The starting design is a 94-residue helical minibinder set against the transcriptional regulator BolA from Betaproteobacteria. Its structures and all the binding outcomes here come from computed models of the complex, with nothing measured in the laboratory.

Target sequence: MSDLENTPKPEERVDVIRQRLAVLEPIELEVLNDSHLHAQHAGNRDGANHFTVTMRSAKFDGVSRVQRQRMVYELLEDLMPFPIHALALNLSSSDE

Starting design: QPQIERDLQEGFVKQGVSPEEFRKQLAFAMEKAKGVTPEEFFEKVKNNKGLREFLKYFMNAMGQPVDLDDEEDVEVAAFPLFEGLKNIRKAAEQ

Predicted starting complex, target first:
């Protein structure tokens, strides 16, 4: 209960994720809460969210696709499984 | 059944996997992910036909289809699968 009271409101969760990812100095960053598209008919999913992150960063230059994923998950680890139930990533280097 | 698991089940059912088969596959995948690193889990996916099939359904449900004939694609996708299985376990233990 107290943990849920300290969790960002649904409308704030995108901003929290963006702030966490700012350490990667993104050239492009889009964070979408698309829970309604994946959990269809749930209707009342205030505590569960699916996010899609699209990010381009020079920090990914010369970094394997797997390591890019690892870098992002580590920054968001304490937000899983709540409020992040699922995380879809589209990560690119500056020259992609 | 936690909400994260129900959401995943819906995604599998849309792909023609019965709820019973989903539960069997999920239990198998969760056991393989237990107590290992992401790298160790990828090695299991690489060598296990059932895990590769589960990866396919999982990534389709996520909207990020994987090319099972491209081993780099499989390696990249194994990471979100591993984290998803861990998240389902955490949710179920609450």
């Amino acid at each position: 209960m107290s943990d849920l009271e300290n969790t960002p409101k649904p409308e704030e969760r995108v901003d929290v994720i963006r702030q966490r990812l700012a350490v990667l100095e993104p050239i492009e960053l889009e964070v979408l809460n698309d829970s309604h598209l994946h959990a269809q008919h749930a209707g009342n999913r205030d505590g569960a969210n699916h996010f899609t992150v699209t990010m381009r960063s020079a920090k990914f230059d010369g970094v394997s696709r797997v390591q890019r994923q690892r870098m992002v998950y580590e920054l968001l680890e304490d937000l899983m499984p709540f409020p992040i139930h699922a995380l879809a990533l589209n990560l690119s280097s500056s020259d992609e | 059944q936690p909400q994260i698991e129900r959401d995943l089940q819906e995604g599998f059912v849309k792909q023609g996997v019965s709820p019973e088969e989903f539960r069997k596959q999920l239990a198998f995948a969760m056991e393989k992910a237990k107590g290992v690193t992401p790298e160790e889990f990828f090695e299991k996916v690489k060598n296990n036909k059932g895990l590769r099939e589960f990866l396919k359904y999982f990534m389709n449900a996520m909207g990020q289809p994987v090319d099972l004939d491209d081993e780099e694609d499989v390696e990249v996708a194994a990471f979100p699968l591993f984290e998803g299985l861990k998240n389902i376990r955490k949710a179920a233990e609450q």

The binder's fifth helix supplies most of the interface, running from the target's Arg65 and Val66, past Gln69, Arg70 and Tyr73, to Pro81 in a loop. The binder's Met62 and Gln64 lie against a target strand spanning Ala86 to Asn90. Its first helix reaches the target's Arg45 and His85, while Glu39 in its third helix forms a salt bridge with target Arg70.

In the binder's fifth helix, Glu72 rests against target Arg65 and Asp73 forms a salt bridge with it. Is the binder predicted to bind better with E72D and D73A?

Result: No, about the same. Neither new residue keeps a steady target contact, but hydrogen bonds appear from binder Asp7 to target His85 and from the backbone of binder Met62 to target His50. These may offset the loss. The starting design stays.

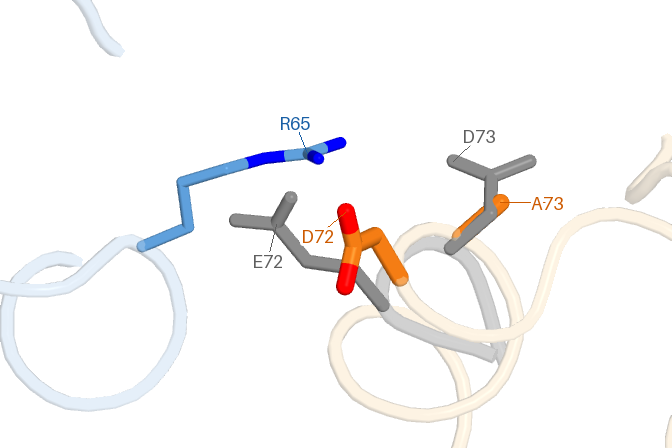
E72D and D73A beside target Arg65, with old side chains in gray, new ones in orange and target residues in blue. Here and below, any dashes link polar atoms that lie close in one sampled model; only those that persist from model to model count as bonds in the text.

Farther along that helix, binder Asn87 lies against target Pro81. Would N87I tighten or loosen the modelled grip?

Result: Loosen it. Isoleucine still meets Pro81, but binder Lys90 no longer does, which may explain why the extra hydrophobic surface does not pay in this setting.

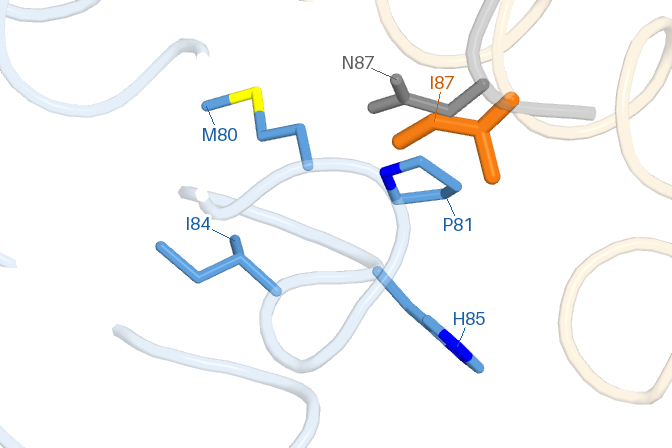
N87I with target Met80, Pro81, Ile84 and His85.

Binder Val76 touches target Arg65 and hydrogen-bonds through its backbone to target Gln69. What is the predicted verdict on V76N together with N87L, at the position facing target Pro81?

Result: Unfavorable, with much weaker binding expected. The mutant cannot be placed reliably on the target, so its contacts are unknown and neither replacement can be singled out.

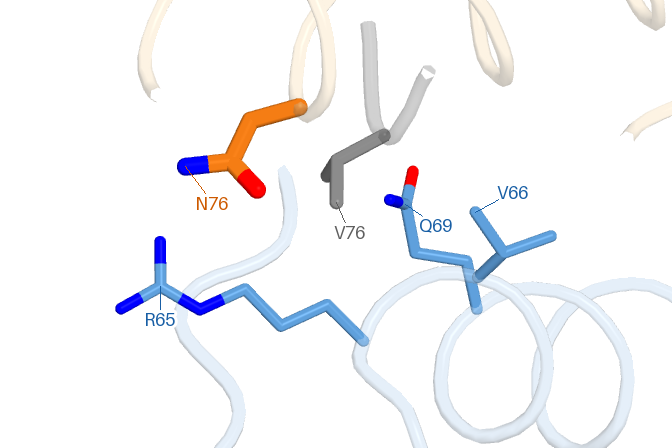
V76N with target Arg65, Val66 and Gln69.

The next mutant pairs V76N, beside target Arg65, with G84I, where the binder's glycine has no lasting target contact. Is this a help, a hindrance or neither for predicted binding?

Result: A large hindrance, again with no dependable placement. Both mutants carrying V76N fare badly, suggesting that a polar amide is a poor substitute for valine's compact hydrocarbon, although V76N is never tested alone.

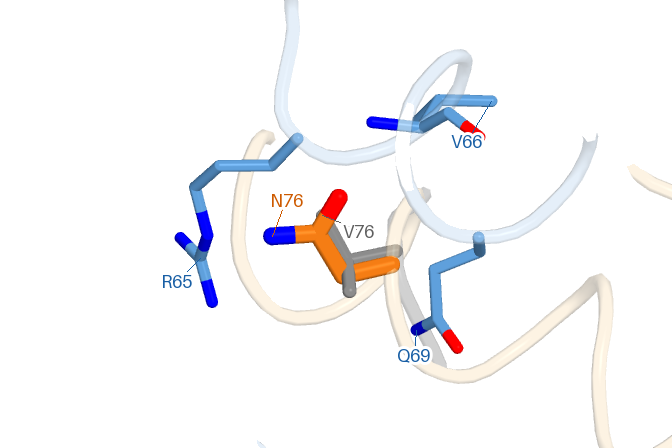
V76N laid onto the earlier design's pose, near target Arg65, Val66 and Gln69.

Met62, in the binder's fourth helix, sits on the target strand at Ala86 and Ala88. Does the model bind better with M62Y?

Result: No, worse. Tyrosine keeps both alanine contacts, touches target Leu87, and hydrogen-bonds to target Tyr73 and the Leu87 backbone, while its own backbone bonds to target His50. These gains do not explain the decline. Perhaps a rigid ring is harder to accommodate than flexible methionine.

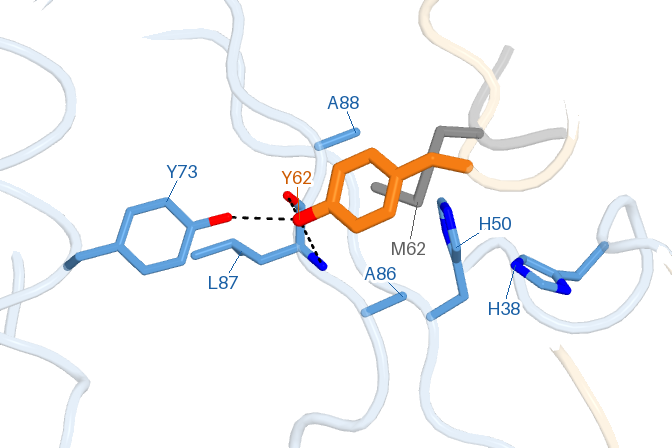
M62Y among target His38, His50, Tyr73, Ala86, Leu87 and Ala88.

In the adjoining binder loop, Gln64 touches target Ala88 and hydrogen-bonds to the target's Asn90 and Leu89 backbone. Would Q64Y be expected to tighten or loosen the grip?

Result: Loosen it, and the binder's position becomes uncertain. Glutamine's amide can donate and accept hydrogen bonds along a strand, in a geometry that tyrosine probably cannot reproduce.

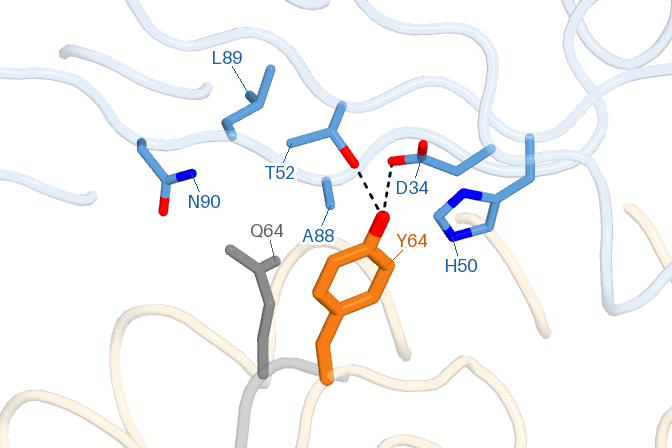
Q64Y with target residues including Ala88, Leu89 and Asn90.

Ile4, in the binder's first helix, leans on target His85. What is the computed verdict on I4P?

Result: Favorable, with stronger predicted binding. Proline keeps the His85 contact. Elsewhere, binder Asn87 reaches target Mets80's neighborhood and packs against that methionine, while binder Glu72 eases away from target Arg65. Proline restricts the backbone and is often tolerated near the start of a helix, so it may subtly alter how the binder sits. This mutant becomes the best design so far.

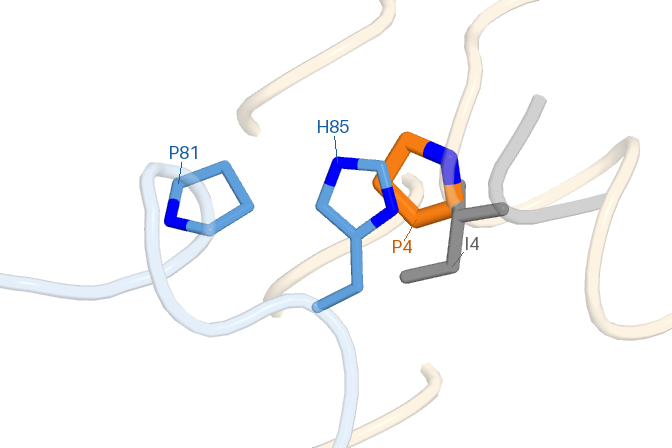
I4P beside target Pro81 and His85.

Binder Pro4 now meets target His85, and binder Asp73 pairs with target Arg65. Do P4T and D73E help or hinder modelled binding, or do neither?

Result: They hinder it. Threonine still touches His85, but Glu73 finds no steady partner. Keeping the charge does not preserve the salt bridge, possibly because the longer side chain misplaces it. Either replacement could account for the decline.

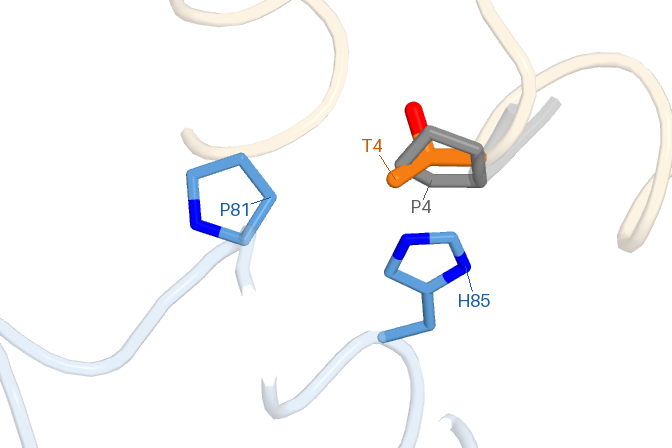
P4T beside target Pro81 and His85.

In the best design so far, Val76 rests on target Arg65 and Val66, and Asn87 on target Met80 and Pro81. Is binding predicted to improve with V76I and N87E?

Result: No, it is far worse. Ile76 keeps valine's contacts, but Glu87 loses Met80 and the binder shifts. Its Asp70 and Glu72 engage target Arg65, while its Gln3 and Pro4 leave target His85 and its Met62 leaves target Leu87. Added bulk at position 76, or a charge beside nonpolar loop residues, could drive the movement.

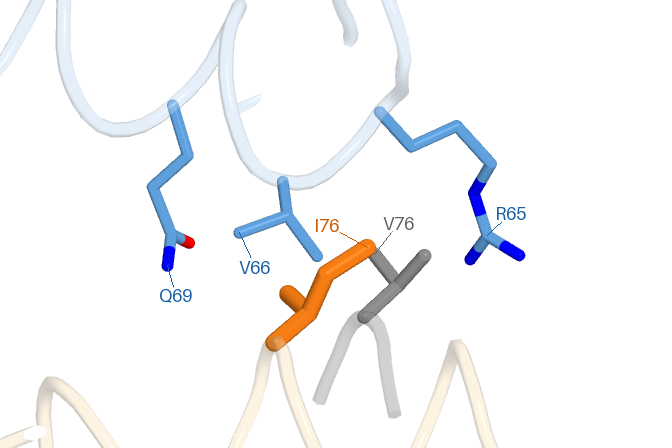
V76I with target Arg65, Val66 and Gln69.

Binder Glu72 only grazes target Arg65, while binder Asn87 contacts target Met80 and Pro81. Would E72S with N87I tighten or loosen the predicted grip?

Result: Tighten it greatly. Ile87 spans target Met80, Pro81 and His85, and binder Phe79 gains contact with target Val66. Ser72 hardly reaches Arg65. Isoleucine plausibly suits this largely nonpolar patch, yet N87I alone hurts the starting design, so any benefit seems to depend on Pro4, Ser72 or both. The two replacements are carried forward.

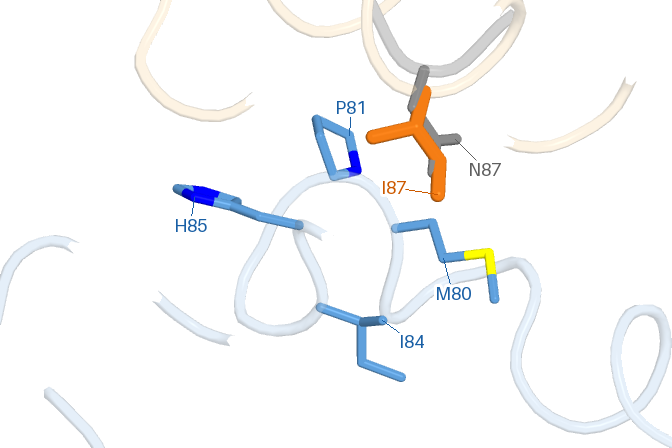
N87I with target Met80, Pro81, Ile84 and His85.

Gly84, in the binder's fifth helix, still has no regular partner on the target. What is the predicted verdict on G84E?

Result: Indifferent, with no real change. Glutamate reaches target Ala86, but a methyl group offers its charge nothing to pair with, which may be why the contact adds little. Glycine stays.

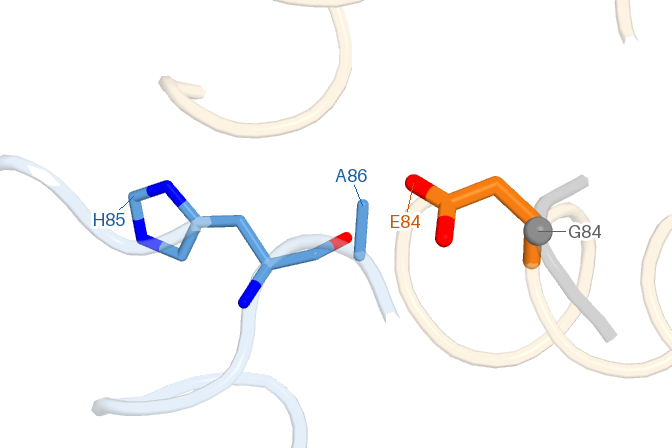
G84E beside target His85 and Ala86.

Binder Phe79 nestles among Val66, Gln69, Arg70 and Tyr73 on the target helix, and binder Lys90 touches target Pro81. Are F79Y and K90A a help, a hindrance or neither in the model?

Result: A hindrance. Both new residues keep the same partners, so the contacts leave the loss unexplained. A hydroxyl may be awkward in that snug site, or alanine may cover Pro81 less fully.

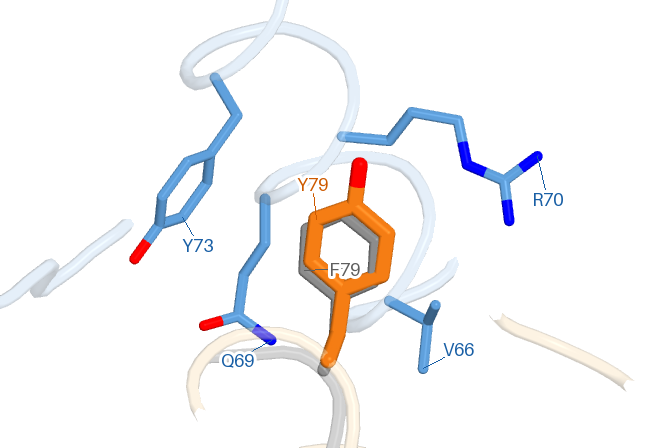
F79Y among target Val66, Gln69, Arg70 and Tyr73.

The binder's Pro4 and Ile87 both touch target His85, with Ile87 also covering Met80 and Pro81. Is better binding expected with P4D and I87L?

Result: No, far worse, and no trustworthy arrangement of the complex emerges. A new charge and a differently branched side chain arrive at the same target loop, and either might disturb the fit.

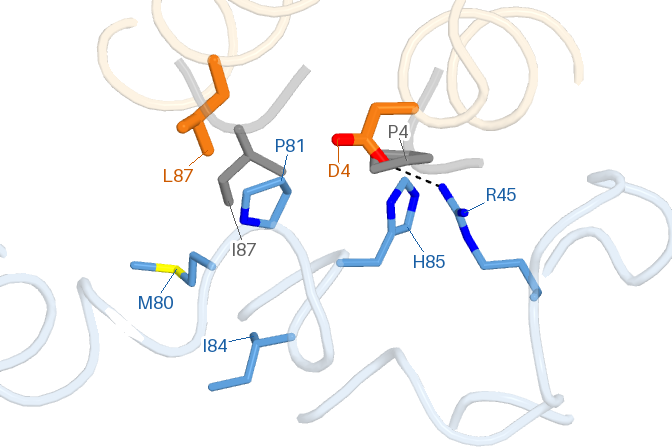
I87L and P4D with target Arg45, Met80, Pro81, Ile84 and His85.

Toward opposite ends of the binder's fifth helix, Glu75 brushes target Val66 and Ala91 sits against target Pro81. Would E75K and A91L tighten or loosen the computed grip?

Result: Loosen it severely, leaving the binder without a reliable position. Lysine might be repelled by the target's Arg65 and Arg70, or leucine might crowd Pro81. This mutant cannot separate those possibilities.

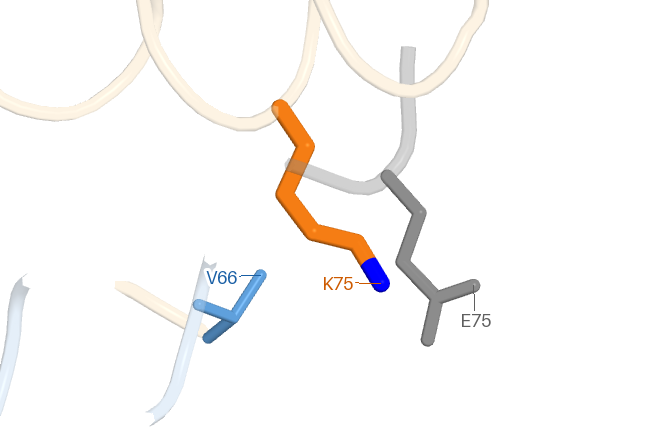
E75K beside target Val66.

The replacement P4I returns the binder's original residue to the place where proline meets target His85. What is the predicted verdict?

Result: Unfavorable, with much weaker binding in the model. Isoleucine touches His85, but binder Gln3 loses its contact there, and binder Met62 loses target Leu87 and Ala88. In this design, proline appears to help seat parts of the binder well beyond itself.

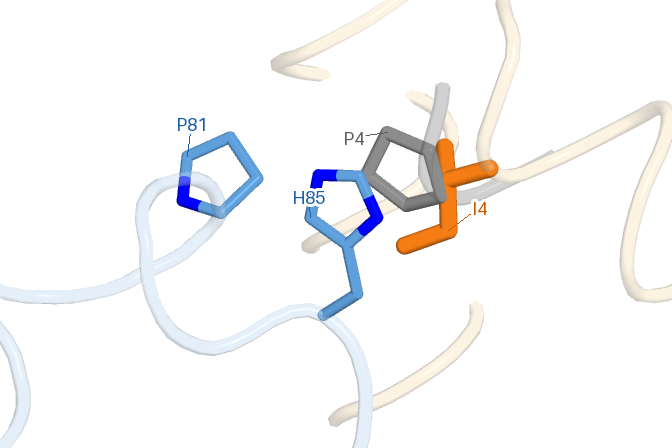
P4I beside target Pro81 and His85.

Pro38, in the binder's third helix, skims target Arg70, and the binder's terminal Gln94 skims target Pro81. Do P38W and Q94I help or hinder predicted binding?

Result: Neither, really. Trp38 settles against target Val66 and Ile94 against Pro81, but the salt bridges from binder Glu39 to target Arg70 and binder Asp73 to target Arg65 disappear. The new packing may simply balance the lost charge pairs, and the mutant is set aside.

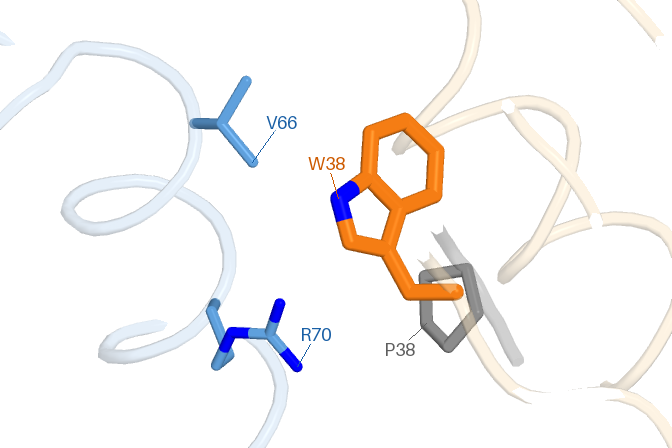
P38W with target Val66 and Arg70.

Binder Ile87 covers target Met80, Pro81 and His85, and binder Ala91, one turn along, also meets Pro81. Does the model bind better with I87F and A91F?

Result: No, far worse. No credible placement is found, so there are no new contacts to inspect. Two aromatic rings are probably more than the space against this loop can hold.

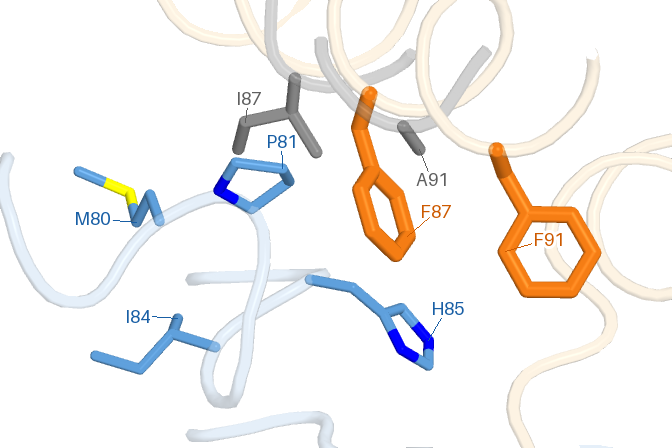
I87F and A91F with target Met80, Pro81, Ile84 and His85.

Binder Pro4 rests on target His85, while binder Pro80, within the fifth helix, makes only glancing contact with target Gln69 and Tyr73. Would P4I with P80N tighten or loosen the predicted grip?

Result: Tighten it, and both replacements are kept. Ile4 stays on His85, Asn80 hydrogen-bonds to Gln69, and binder Ser72 gains a hydrogen bond to target Arg65. Binder Val76 exchanges its backbone bond to Gln69 for packing against it. Since P4I alone is very damaging in the same design, the credit points to P80N. Asparagine supplies a polar partner for Gln69, and removing a proline from within the helix may also relieve strain.

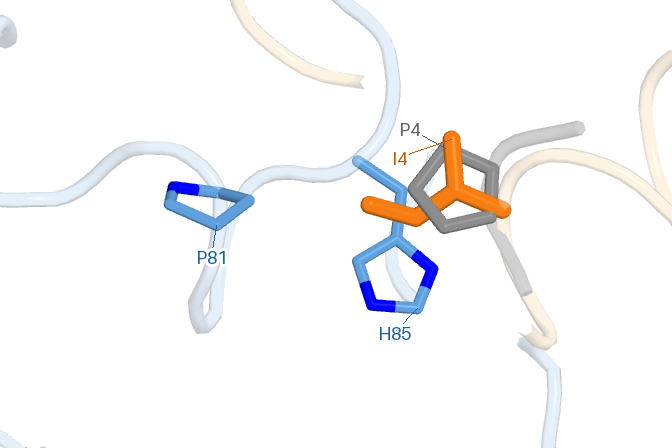
P4I beside target Pro81 and His85.

This last mutant is the best design overall, with a confidently modelled interface and far better predicted binding than the start. It carries E72S, P80N and N87I, position 4 having returned to isoleucine.

Final design: QPQIERDLQEGFVKQGVSPEEFRKQLAFAMEKAKGVTPEEFFEKVKNNKGLREFLKYFMNAMGQPVDLDDESDVEVAAFNLFEGLKIIRKAAEQ

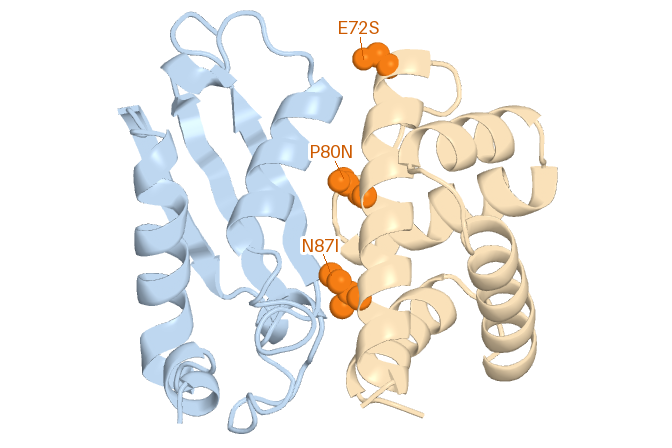
The whole final complex, with the target in pale blue, the binder in pale orange and side chains that differ from the start as orange spheres.

Against this target, the predictions favor a binder helix that combines closely fitting nonpolar side chains with well-placed polar ones. Binder Val76 and Phe79 cover the target helix around Val66 and Gln69, with Glu83 against target Tyr73, and hydrogen-bonding Asn80 is preferred to proline. The binder's Ser72 and Asp73 offer a hydroxyl and a negative charge to target Arg65, while its Glu39 pairs with target Arg70. At the target loop around Pro81, the favored binder set is Ile87, Lys90 and a small Ala91, though the value of Ile87 depends on the surrounding sequence.

Away from that helix, the models favor the binder's flexible Met62 and the amide of Gln64 against the target strand, and tyrosine is worse at either position. Binder position 4 suits a nonpolar residue against target His85: proline does better while Pro80 remains, and isoleucine serves alongside Asn80. On the less certain evidence of paired replacements, the predictions discourage asparagine or isoleucine at binder position 76, leucine, phenylalanine or glutamate at 87, bulky residues at 91, threonine or aspartate at 4, and lysine at 75. Extra contacts alone do not reliably improve predicted binding, so each replacement is best judged by how the whole binder sits afterward.